Designing a minibinder for a Sordariomycetes lipid binding protein

The surface covered by the binder was a patchwork of loops, strands and short helical stretches on a lipid binding protein from Sordariomycetes. It offered prolines, alanines and larger hydrophobic side chains, interspersed with polar groups and exposed backbone.

Target sequence: MPTFRIKQLLPLAVGLASSVALGPDRQHVLGPEQTQTVQAIDGSGVHDELLKAQIIPQIIDDFAPAFLLHAEWSSKTHAELGNDVRPDKLEPQPTITLTPTITTKASSPRHRRDSSDGDTAARAAEDKQCPGPIGADVKSNMTYAIVLTDPDAPSYHDNKWSEFCHWIATGRVIVTPKPPRGQQQGGDGEEGRGGCPQLSLTGLEDVVPYKPPAPPKKTGRHRYVFLAFTPVNATTLPLNVTKPGERKRWGMDKPGSGVREWAEENGLAPIAANFIFAQNNKQ

Starting design: MSRREVEEAVRAIIAEARRELREIAAEEGITEEELFLAVLGYLPVVRREFARRLGHPPRDYETQRALLDGLAEIYLELLRELRRRR

In silico complex, binder last:
Amino acid sequence: MPTFRIKQLLPLAVGLASSVALGPDRQHVLGPEQTQTVQAIDGSGVHDELLKAQIIPQIIDDFAPAFLLHAEWSSKTHAELGNDVRPDKLEPQPTITLTPTITTKASSPRHRRDSSDGDTAARAAEDKQCPGPIGADVKSNMTYAIVLTDPDAPSYHDNKWSEFCHWIATGRVIVTPKPPRGQQQGGDGEEGRGGCPQLSLTGLEDVVPYKPPAPPKKTGRHRYVFLAFTPVNATTLPLNVTKPGERKRWGMDKPGSGVREWAEENGLAPIAANFIFAQNNKQ
Amino acid sequence: MSRREVEEAVRAIIAEARRELREIAAEEGITEEELFLAVLGYLPVVRREFARRLGHPPRDYETQRALLDGLAEIYLELLRELRRRR
């Protein structure tokens, strides 16, 4: 797959260019919907990264993401399933949005259909699995908790403060419109078959206020893991979750205690995750 | 307990969710946005029903994936029906 010998010659297509991954077999995603054709694929990609980073099962039990979680600190700083971010970019509380995975399913049937194609237009219409335009004030019936946790406190090799609780908030979701021509950054997609509405968490009330990641010197990379939860009992009432007595170990006695125990105590099930790595610049 | 029992439970849960969501989708004047929100709101419902039937929440990726896929199929089915009524 490397398009060139260079990439080819090295059987370790090892991140030579982390974007080598982008290469060749980029299967020309042509219709945007085609690339996002099976939401299982989107959720399984998140799941794979959670396994690789040992977030499952170390921090939380196995689950299938029902949403893609987006965390943005600025236009240039986002969580991208294990990207490295400098701590000075993480000062403000990030904006969290959720994209449901159930709305990205559409394109596989297209190739199944035997496309002697008699219905190009119809297929294009079917490829849009999103609802029509949604006003900003449409409300969800779901109630959420969002957390940020660091399992590597004070370091990956010494977890005596882990997990460290950086944020717990609860709230309701609102549906936000798809960004206008979000293609301003490229994917023009408008094609109308692109982007589905996203869910923003608004009206969040902090249970534990956001504390920016600030990994200590000489402790290497820390994982900073966002998780979103919904109640197991399917209530739509505002959540009343316990506040840990302190950030270290989520207020529990045993090193390594954290979000799993807290979620069980509060009757919560995970629905989405994302994460970054960050480290102090002095190692 | 057995994989077959789990699969049967998932099918039954999704079948019930389909009937209930179909009644919601049949309401006069329902919008596509309201249908979407109703299906999203069933995510916790199907998980709760799984726990009621099996005594524990779904904990493995495959089972949870199957519940999500079932809801996705319901959504697509009902959306197509809603669009045909217009």
């Amino acid at each position: 797959m490397p398009t060139f010998r260079i990439k080819q010659l090295l059987p370790l297509a090892v991140g030579l260019a982390s974007s080598v991954a982008l290469g060749p077999d980029r299967q020309h995603v042509l219709g945007p919907e085609q690339t996002q054709t099976v939401q299982a694929i989107d959720g399984s990609g998140v799941h794979d990264e959670l396994l690789k980073a040992q977030i499952i099962p170390q921090i939380i039990d196995d689950f299938a993401p029902a949403f893609l979680l987006h965390a943005e600190w600025s236009s240039k700083t986002h969580a991208e399933l294990g990207n490295d971010v400098r701590p000075d970019k993480l000062e403000p509380q990030p904006t969290i949005t959720l994209t449901p995975t159930i709305t990205t399913k559409a394109s596989s049937p297209r190739h199944r259909r035997d496309s002697s194609d008699g219905d190009t237009a119809a297929r294009a219409a079917e490829d849009k699995q999103c609802p029509g335009p949604i006003g900003a004030d449409v409300k969800s019936n779901m109630t959420y908790a969002i957390v940020l946790t660091d399992p590597d406190a004070p370091s990956y090799h010494d977890n005596k403060w882990s997990e460290f609780c950086h944020w717990i908030a609860t709230g309701r979701v609102i549906v936000t419109p798809k960004p206008p021509r979000g293609q301003q950054q490229g994917g023009d997609g408008e094609e109308g078959r692109g982007g589905c509405p996203q869910l923003s968490l608004t009206g969040l009330e902090d249970v534990v206020p956001y504390k920016p990641p600030a990994p200590p010197k000489k402790t290497g990379r820390h994982r900073y893991v966002f998780l979103a939860f919904t109640p197991v009992n399917a209530t739509t009432l505002p959540l009343n979750v316990t506040k840990p007595g302190e950030r270290k170990r989520w207020g529990m006695d045993k090193p390594g205690s954290g979000v799993r125990e807290w979620a069980e105590e509060n009757g919560l099930a995970p629905i989405a995750a994302n994460f970054i790595f960050a480290q102090n610049n002095k190692q | 307990m057995s994989r077959r029992e789990v699969e049967e439970a998932v099918r039954a849960i999704i079948a019930e969710a389909r009937r209930e969501l179909r009644e919601i989708a049949a309401e006069e004047g329902i919008t596509e946005e309201e249908l979407f929100l109703a299906v999203l709101g069933y995510l916790p419902v199907v998980r709760r029903e799984f726990a009621r039937r099996l005594g524990h929440p779904p904990r493995d990726y495959e089972t949870q994936r199957a519940l999500l896929d079932g809801l996705a199929e319901i959504y697509l089915e009902l959306l197509r029906e809603l669009r045909r009524r217009r």

The 86-residue binder had three helices and met the target with the second and third. Each step altered the working design, meaning the best one so far, and was compared with it. All structures and effects on binding were computational judgments of a predicted interface, not measurements.

Step 1. The changes Leu40→His and Leu76→Ile had a neutral predicted effect on binding. In helix 2, Leu40 had rested against the target's Phe67 and Met142; in a shifted pose, histidine kept Phe67 and traded Met142 for Pro100 and Ile102. In helix 3, isoleucine met the target's Gln129 just as leucine had. Neither change was kept.

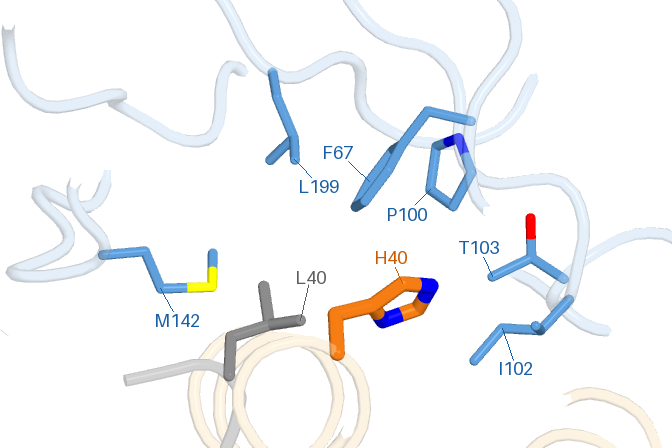
Leu40→His near Phe67, Pro100, Ile102 and Met142, with the old side chain gray, the new one orange and target residues blue. Here and below, any dashes link polar atoms that lie close in one sampled model; some don't hold up in repeat predictions, and the text doesn't count them.

Step 2. With Ala72→Arg in helix 3, the binder was expected to perform about equally. Arginine preserved alanine's contact with the target's Ile102 and added a hydrogen bond to the backbone of Thr104. Exposed hydrogen bonds compete with water, which may explain the lack of benefit. Alanine stayed.

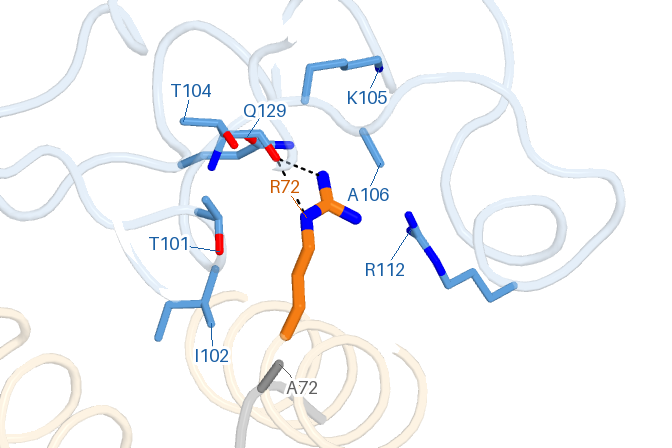
Ala72→Arg beside the target's Ile102 and Thr104.

Step 3. Following Arg48→Leu in helix 2, the target was predicted to be bound better. Arginine had touched the target's Asn233 and hydrogen-bonded to its backbone; leucine kept only the packing. The pose shifted, bringing binder Leu40 against Leu199 and binder Tyr42 against Ile6. A compact, uncharged side chain may have let the helix settle more closely. This became the working design.

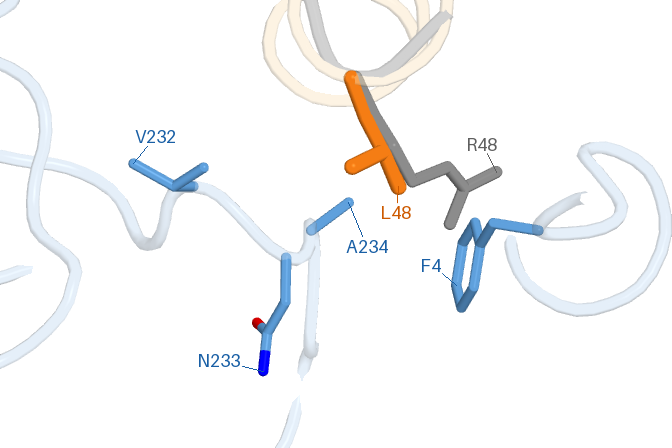
Arg48→Leu near the target's Asn233 and Ala234, with the old binder superimposed on the new pose.

Step 4. For Phe36→Leu with Leu37→Val, both in helix 2, computed affinity was higher. Position 36 left the target's Pro100, Thr103 and Pro131 for Pro133 and Pro197, while position 37 kept Ser140 and released Ala17. Binder Glu32 and Glu33 also came to lie against Pro133. Smaller hydrophobic side chains perhaps fitted this proline-rich surface better, although neither change could be credited alone. Both were carried forward.

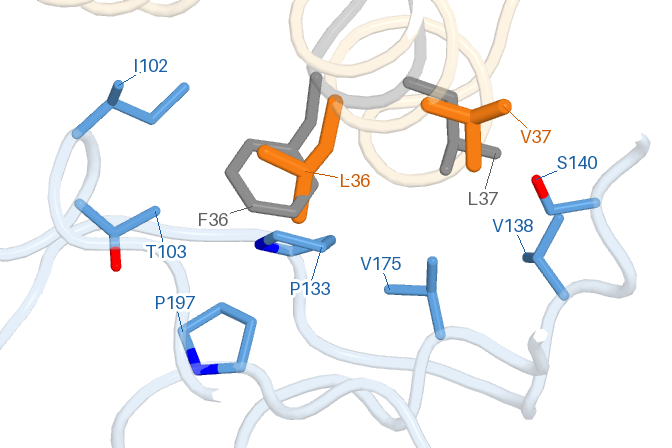
Phe36→Leu and Leu37→Val near the target's Pro133, Ser140 and Pro197.

Step 5. Leu76→Gln produced no appreciable change in modelled affinity. Leucine had lain against the target's Pro131, whereas glutamine met Gln129. Binder Glu32 and Glu33 slid from Pro133 toward Pro131 and Ile134, suggesting that this target loop allowed alternative arrangements. Leucine was retained.

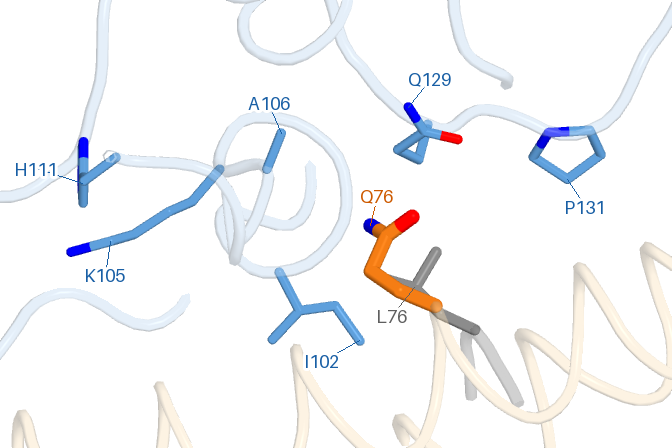
Leu76→Gln near the target's Gln129 and Pro131.

Step 6. The predicted effect of Tyr42→Glu in helix 2 was null. Tyrosine had no persistent target contact in the current working design, and glutamate found none, so the new charge probably faced solvent. The change was set aside.

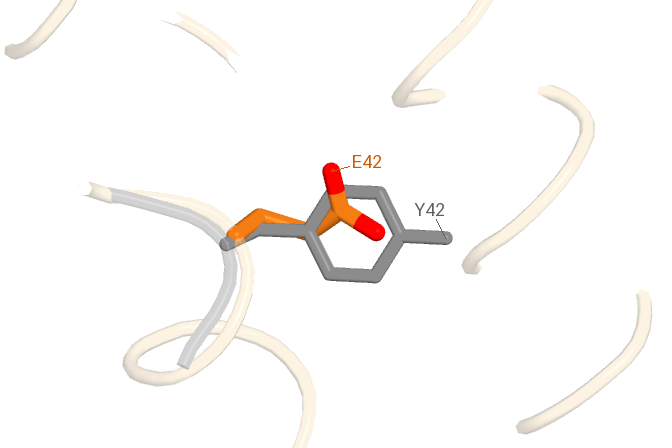
Tyr42→Glu, with no target residue close enough to draw.

Step 7. With Arg65→Lys and Leu76→Gln in helix 3, the model gave an equivalent binder. Arginine had only grazed the target's Gly43, Ala64, Pro65 and Thr101, and lysine only grazed Ala64. Position 76 lost Pro131 without finding a stable partner, while binder Leu36 gained Ile102 and Thr103, possibly in compensation. Neither change was adopted.

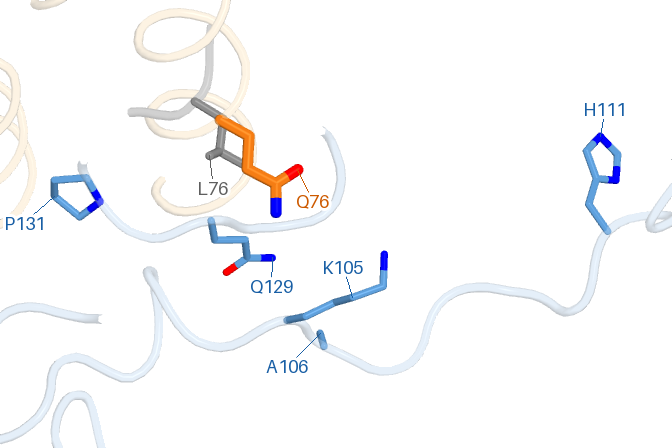
Leu76→Gln with the target's Lys105, Gln129 and Pro131.

Step 8. After Leu40→Gln and Arg47→Tyr in helix 2, the target was predicted to be bound far more weakly. Leu40 had nestled among the target's Phe67, Pro100, Ile102, Met142 and Leu199. In a different pose, glutamine kept Pro100 and hydrogen-bonded to the backbone of Ile102. Tyrosine gave up arginine's hydrogen bond to Thr230 and lay against Ala66 and Ile271.

Placing an amide in a hydrophobic patch was a plausible cost, but so was losing arginine, particularly as histidine had been tolerated at position 40 in step 1. Both changes were discarded.

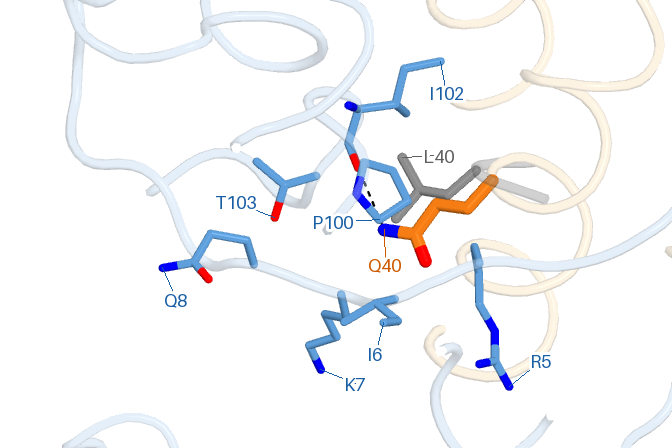
Leu40→Gln near the target's Pro100 and Ile102, with the old binder overlaid on the new pose.

Step 9. For Arg65→Lys alone, computed affinity was similar. Arginine's glancing contacts gave way to a lysine close to the target's Lys105, and binder Ala72 lost touch with that residue. Like charges repel, but any penalty here appeared small. Arginine stayed.

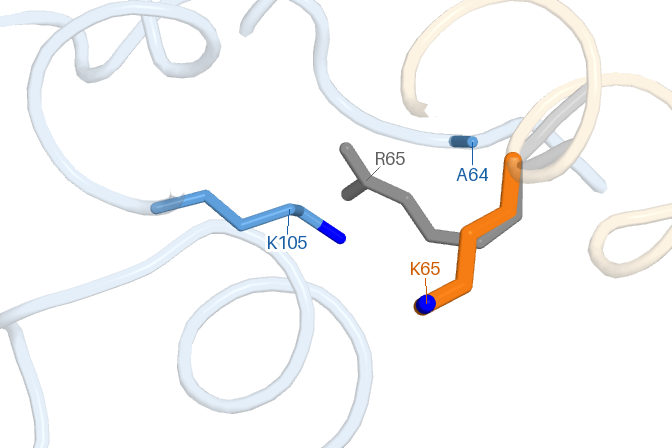
Arg65→Lys near the target's Ala64 and Lys105, with the old binder overlaid on the new pose.

Step 10. Leu68→Val in helix 3 brought a loss in predicted affinity. Leucine had spanned the target's Ala64 and Ala66, while valine reached only Ala66 and the pose shifted. Alanines project very little, so covering them probably required the longer side chain; valine is also less suited to a helix. Leucine was kept.

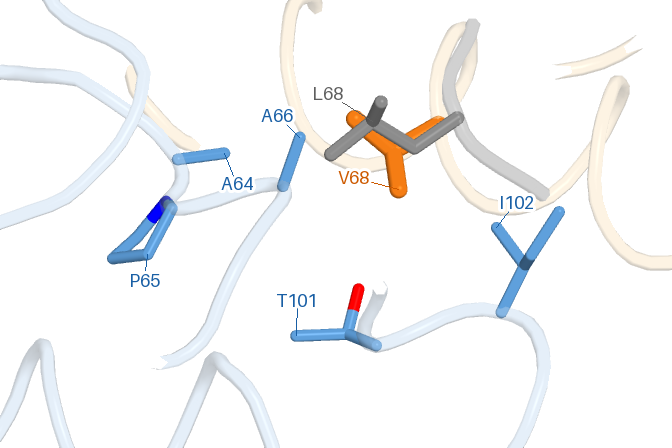
Leu68→Val facing the target's Ala64 and Ala66.

Step 11. The computed effect of Ile13→Val with Leu76→Gln was negligible. Position 13, in helix 1, had no lasting target contact with either side chain. Position 76 moved from the target's Pro131 to Gln129, and binder Glu32 and Glu33 rearranged as in step 5. The working design stood.

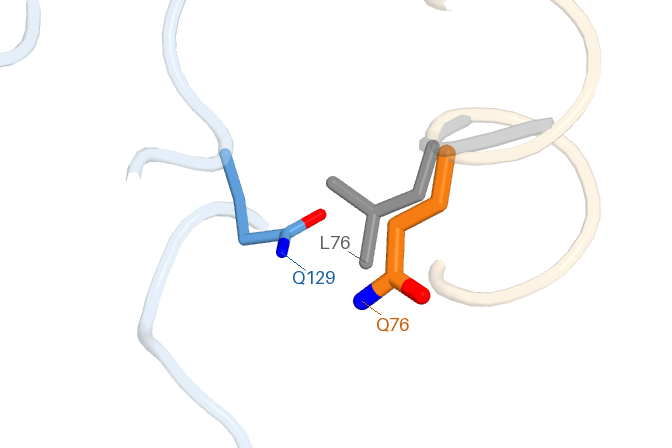
Leu76→Gln beside the target's Gln129, with the old binder overlaid on the new pose.

Step 12. With Gln64→Arg in helix 3, the binder was expected to be far inferior. Glutamine had hydrogen-bonded to the backbone of the target's Asp62 and Ala64 while lying against Phe63 and Ala64. Arginine kept the bond to Asp62 and touched Asp62 and Phe63, but lost its hold on Ala64.

Glutamine's amide can both donate and accept hydrogen bonds, whereas arginine's longer side chain only donates. That match to the loop apparently mattered more than a positive charge near an aspartate. Glutamine remained.

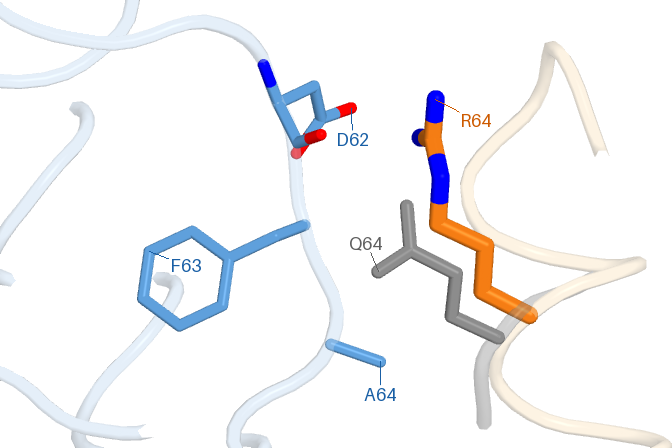
Gln64→Arg against the target's Asp62, Phe63 and Ala64.

Step 13. Following Glu27→Arg, in the loop before helix 2, the target was predicted to be bound equally well. Glutamate had no regular partner, and arginine merely brushed the target's Leu10. The charge reversal was probably too peripheral to matter, and was dropped.

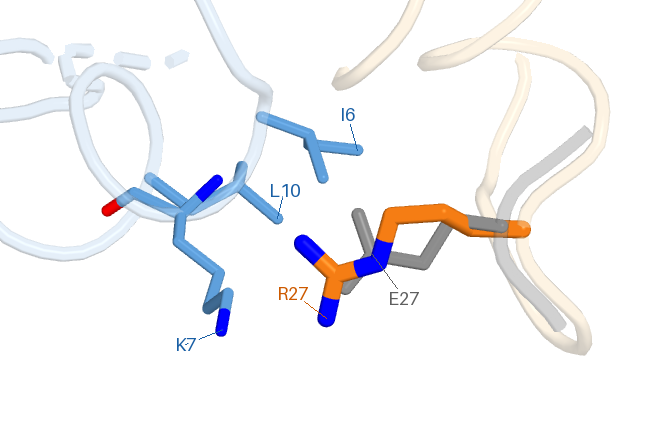
Glu27→Arg near the target's Leu10, with the old binder overlaid on the new pose.

Step 14. For Val45→Ala in helix 2, modelled affinity was comparable. Valine had skimmed the target's Ala234; alanine met Ile6 instead, and binder Leu43 gained Ala66. Valine's extra bulk seemed dispensable, but removing it offered no advantage, so it stayed.

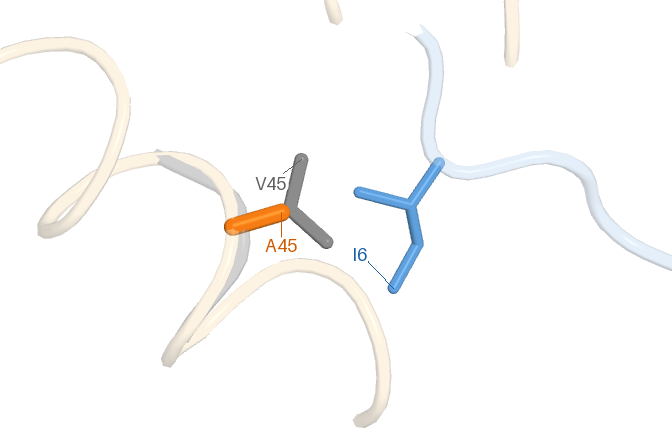
Val45→Ala near the target's Ile6, with the old binder overlaid on the new pose.

Step 15. Leu36→Ser caused a drop in computed affinity. Leucine had covered the target's Pro133 and Pro197, while serine made no sustained contact. As the pose shifted, binder Leu40 also lost Met142. Although leucine had successfully replaced phenylalanine in the paired changes of step 4, serine was probably too small and polar to cover proline rings. The change was rejected.

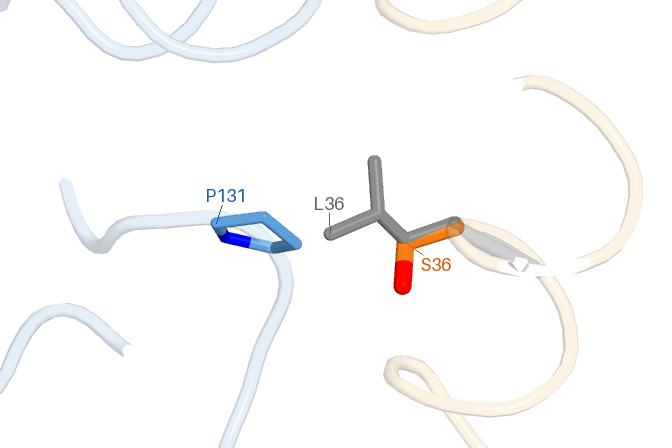
Leu36→Ser near the target's Pro131, with the old binder overlaid on the new pose.

Step 16. Together, Tyr42→Glu and Arg65→Lys had no notable predicted effect. Position 42 remained without a firm target contact, and lysine again exchanged arginine's light contacts for a place near the target's Lys105. The pair behaved like its separate parts, and was not kept.

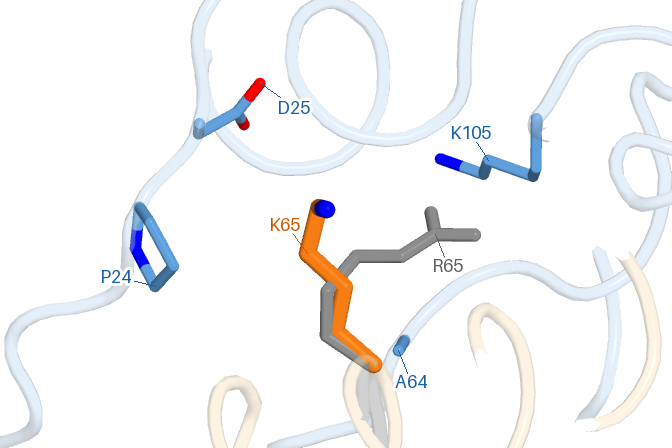
Arg65→Lys near the target's Ala64 and Lys105, with the old binder overlaid on the new pose.

Step 17. With Glu73→Arg and Leu76→Lys in helix 3, the binder was modelled as roughly equivalent. Position 73 engaged the target neither before nor after, and position 76 gave up the target's Pro131 for a faint contact with Ala106. Binder Glu32 and Glu33 again left Pro133. That departure had accompanied both neutral and unfavorable steps, so it explained little by itself. Neither change was retained.

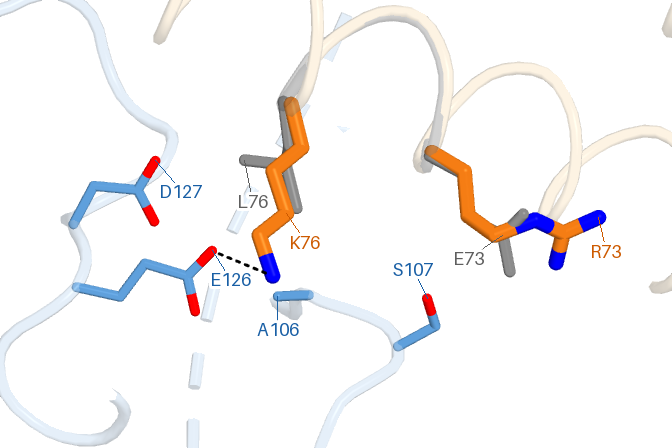
Leu76→Lys and Glu73→Arg near the target's Ala106, Glu126 and Asp127, with the old binder overlaid on the new pose.

The best design overall came from step 4 and carried Phe36→Leu, Leu37→Val and Arg48→Leu. It was predicted to bind far better than the starting design, with a confidently modelled interface.

Final design: MSRREVEEAVRAIIAEARRELREIAAEEGITEEELLVAVLGYLPVVRLEFARRLGHPPRDYETQRALLDGLAEIYLELLRELRRRR

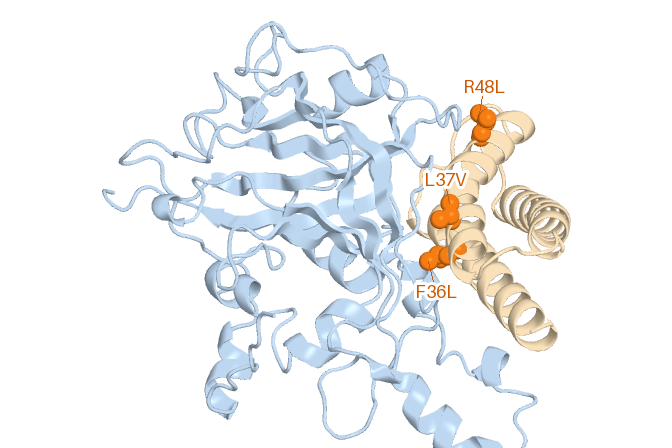
The final complex, with the target pale blue, the binder pale orange and the changed side chains as orange spheres.

For this target, the predictions favored moderately sized hydrophobic side chains along binder helix 2: Leu36 over the target's Pro133 and Pro197, Val37 against Ser140, and Leu48 beside Asn233. They also supported keeping binder Leu40 in the patch around Phe67 and Met142 together with Arg47 bonded to Thr230, although their separate contributions were unresolved. On helix 3, they favored Gln64 to hydrogen-bond with the target's backbone at Asp62 and Ala64, and Leu68 to span Ala64 and Ala66.

Binder positions 13, 27, 42, 45, 65, 72, 73 and 76 tolerated the replacements tried, with no predicted gain. What the predictions argued against was serine at 36, valine at 68 and, most strongly, arginine at 64 or the pairing of glutamine at 40 with tyrosine at 47.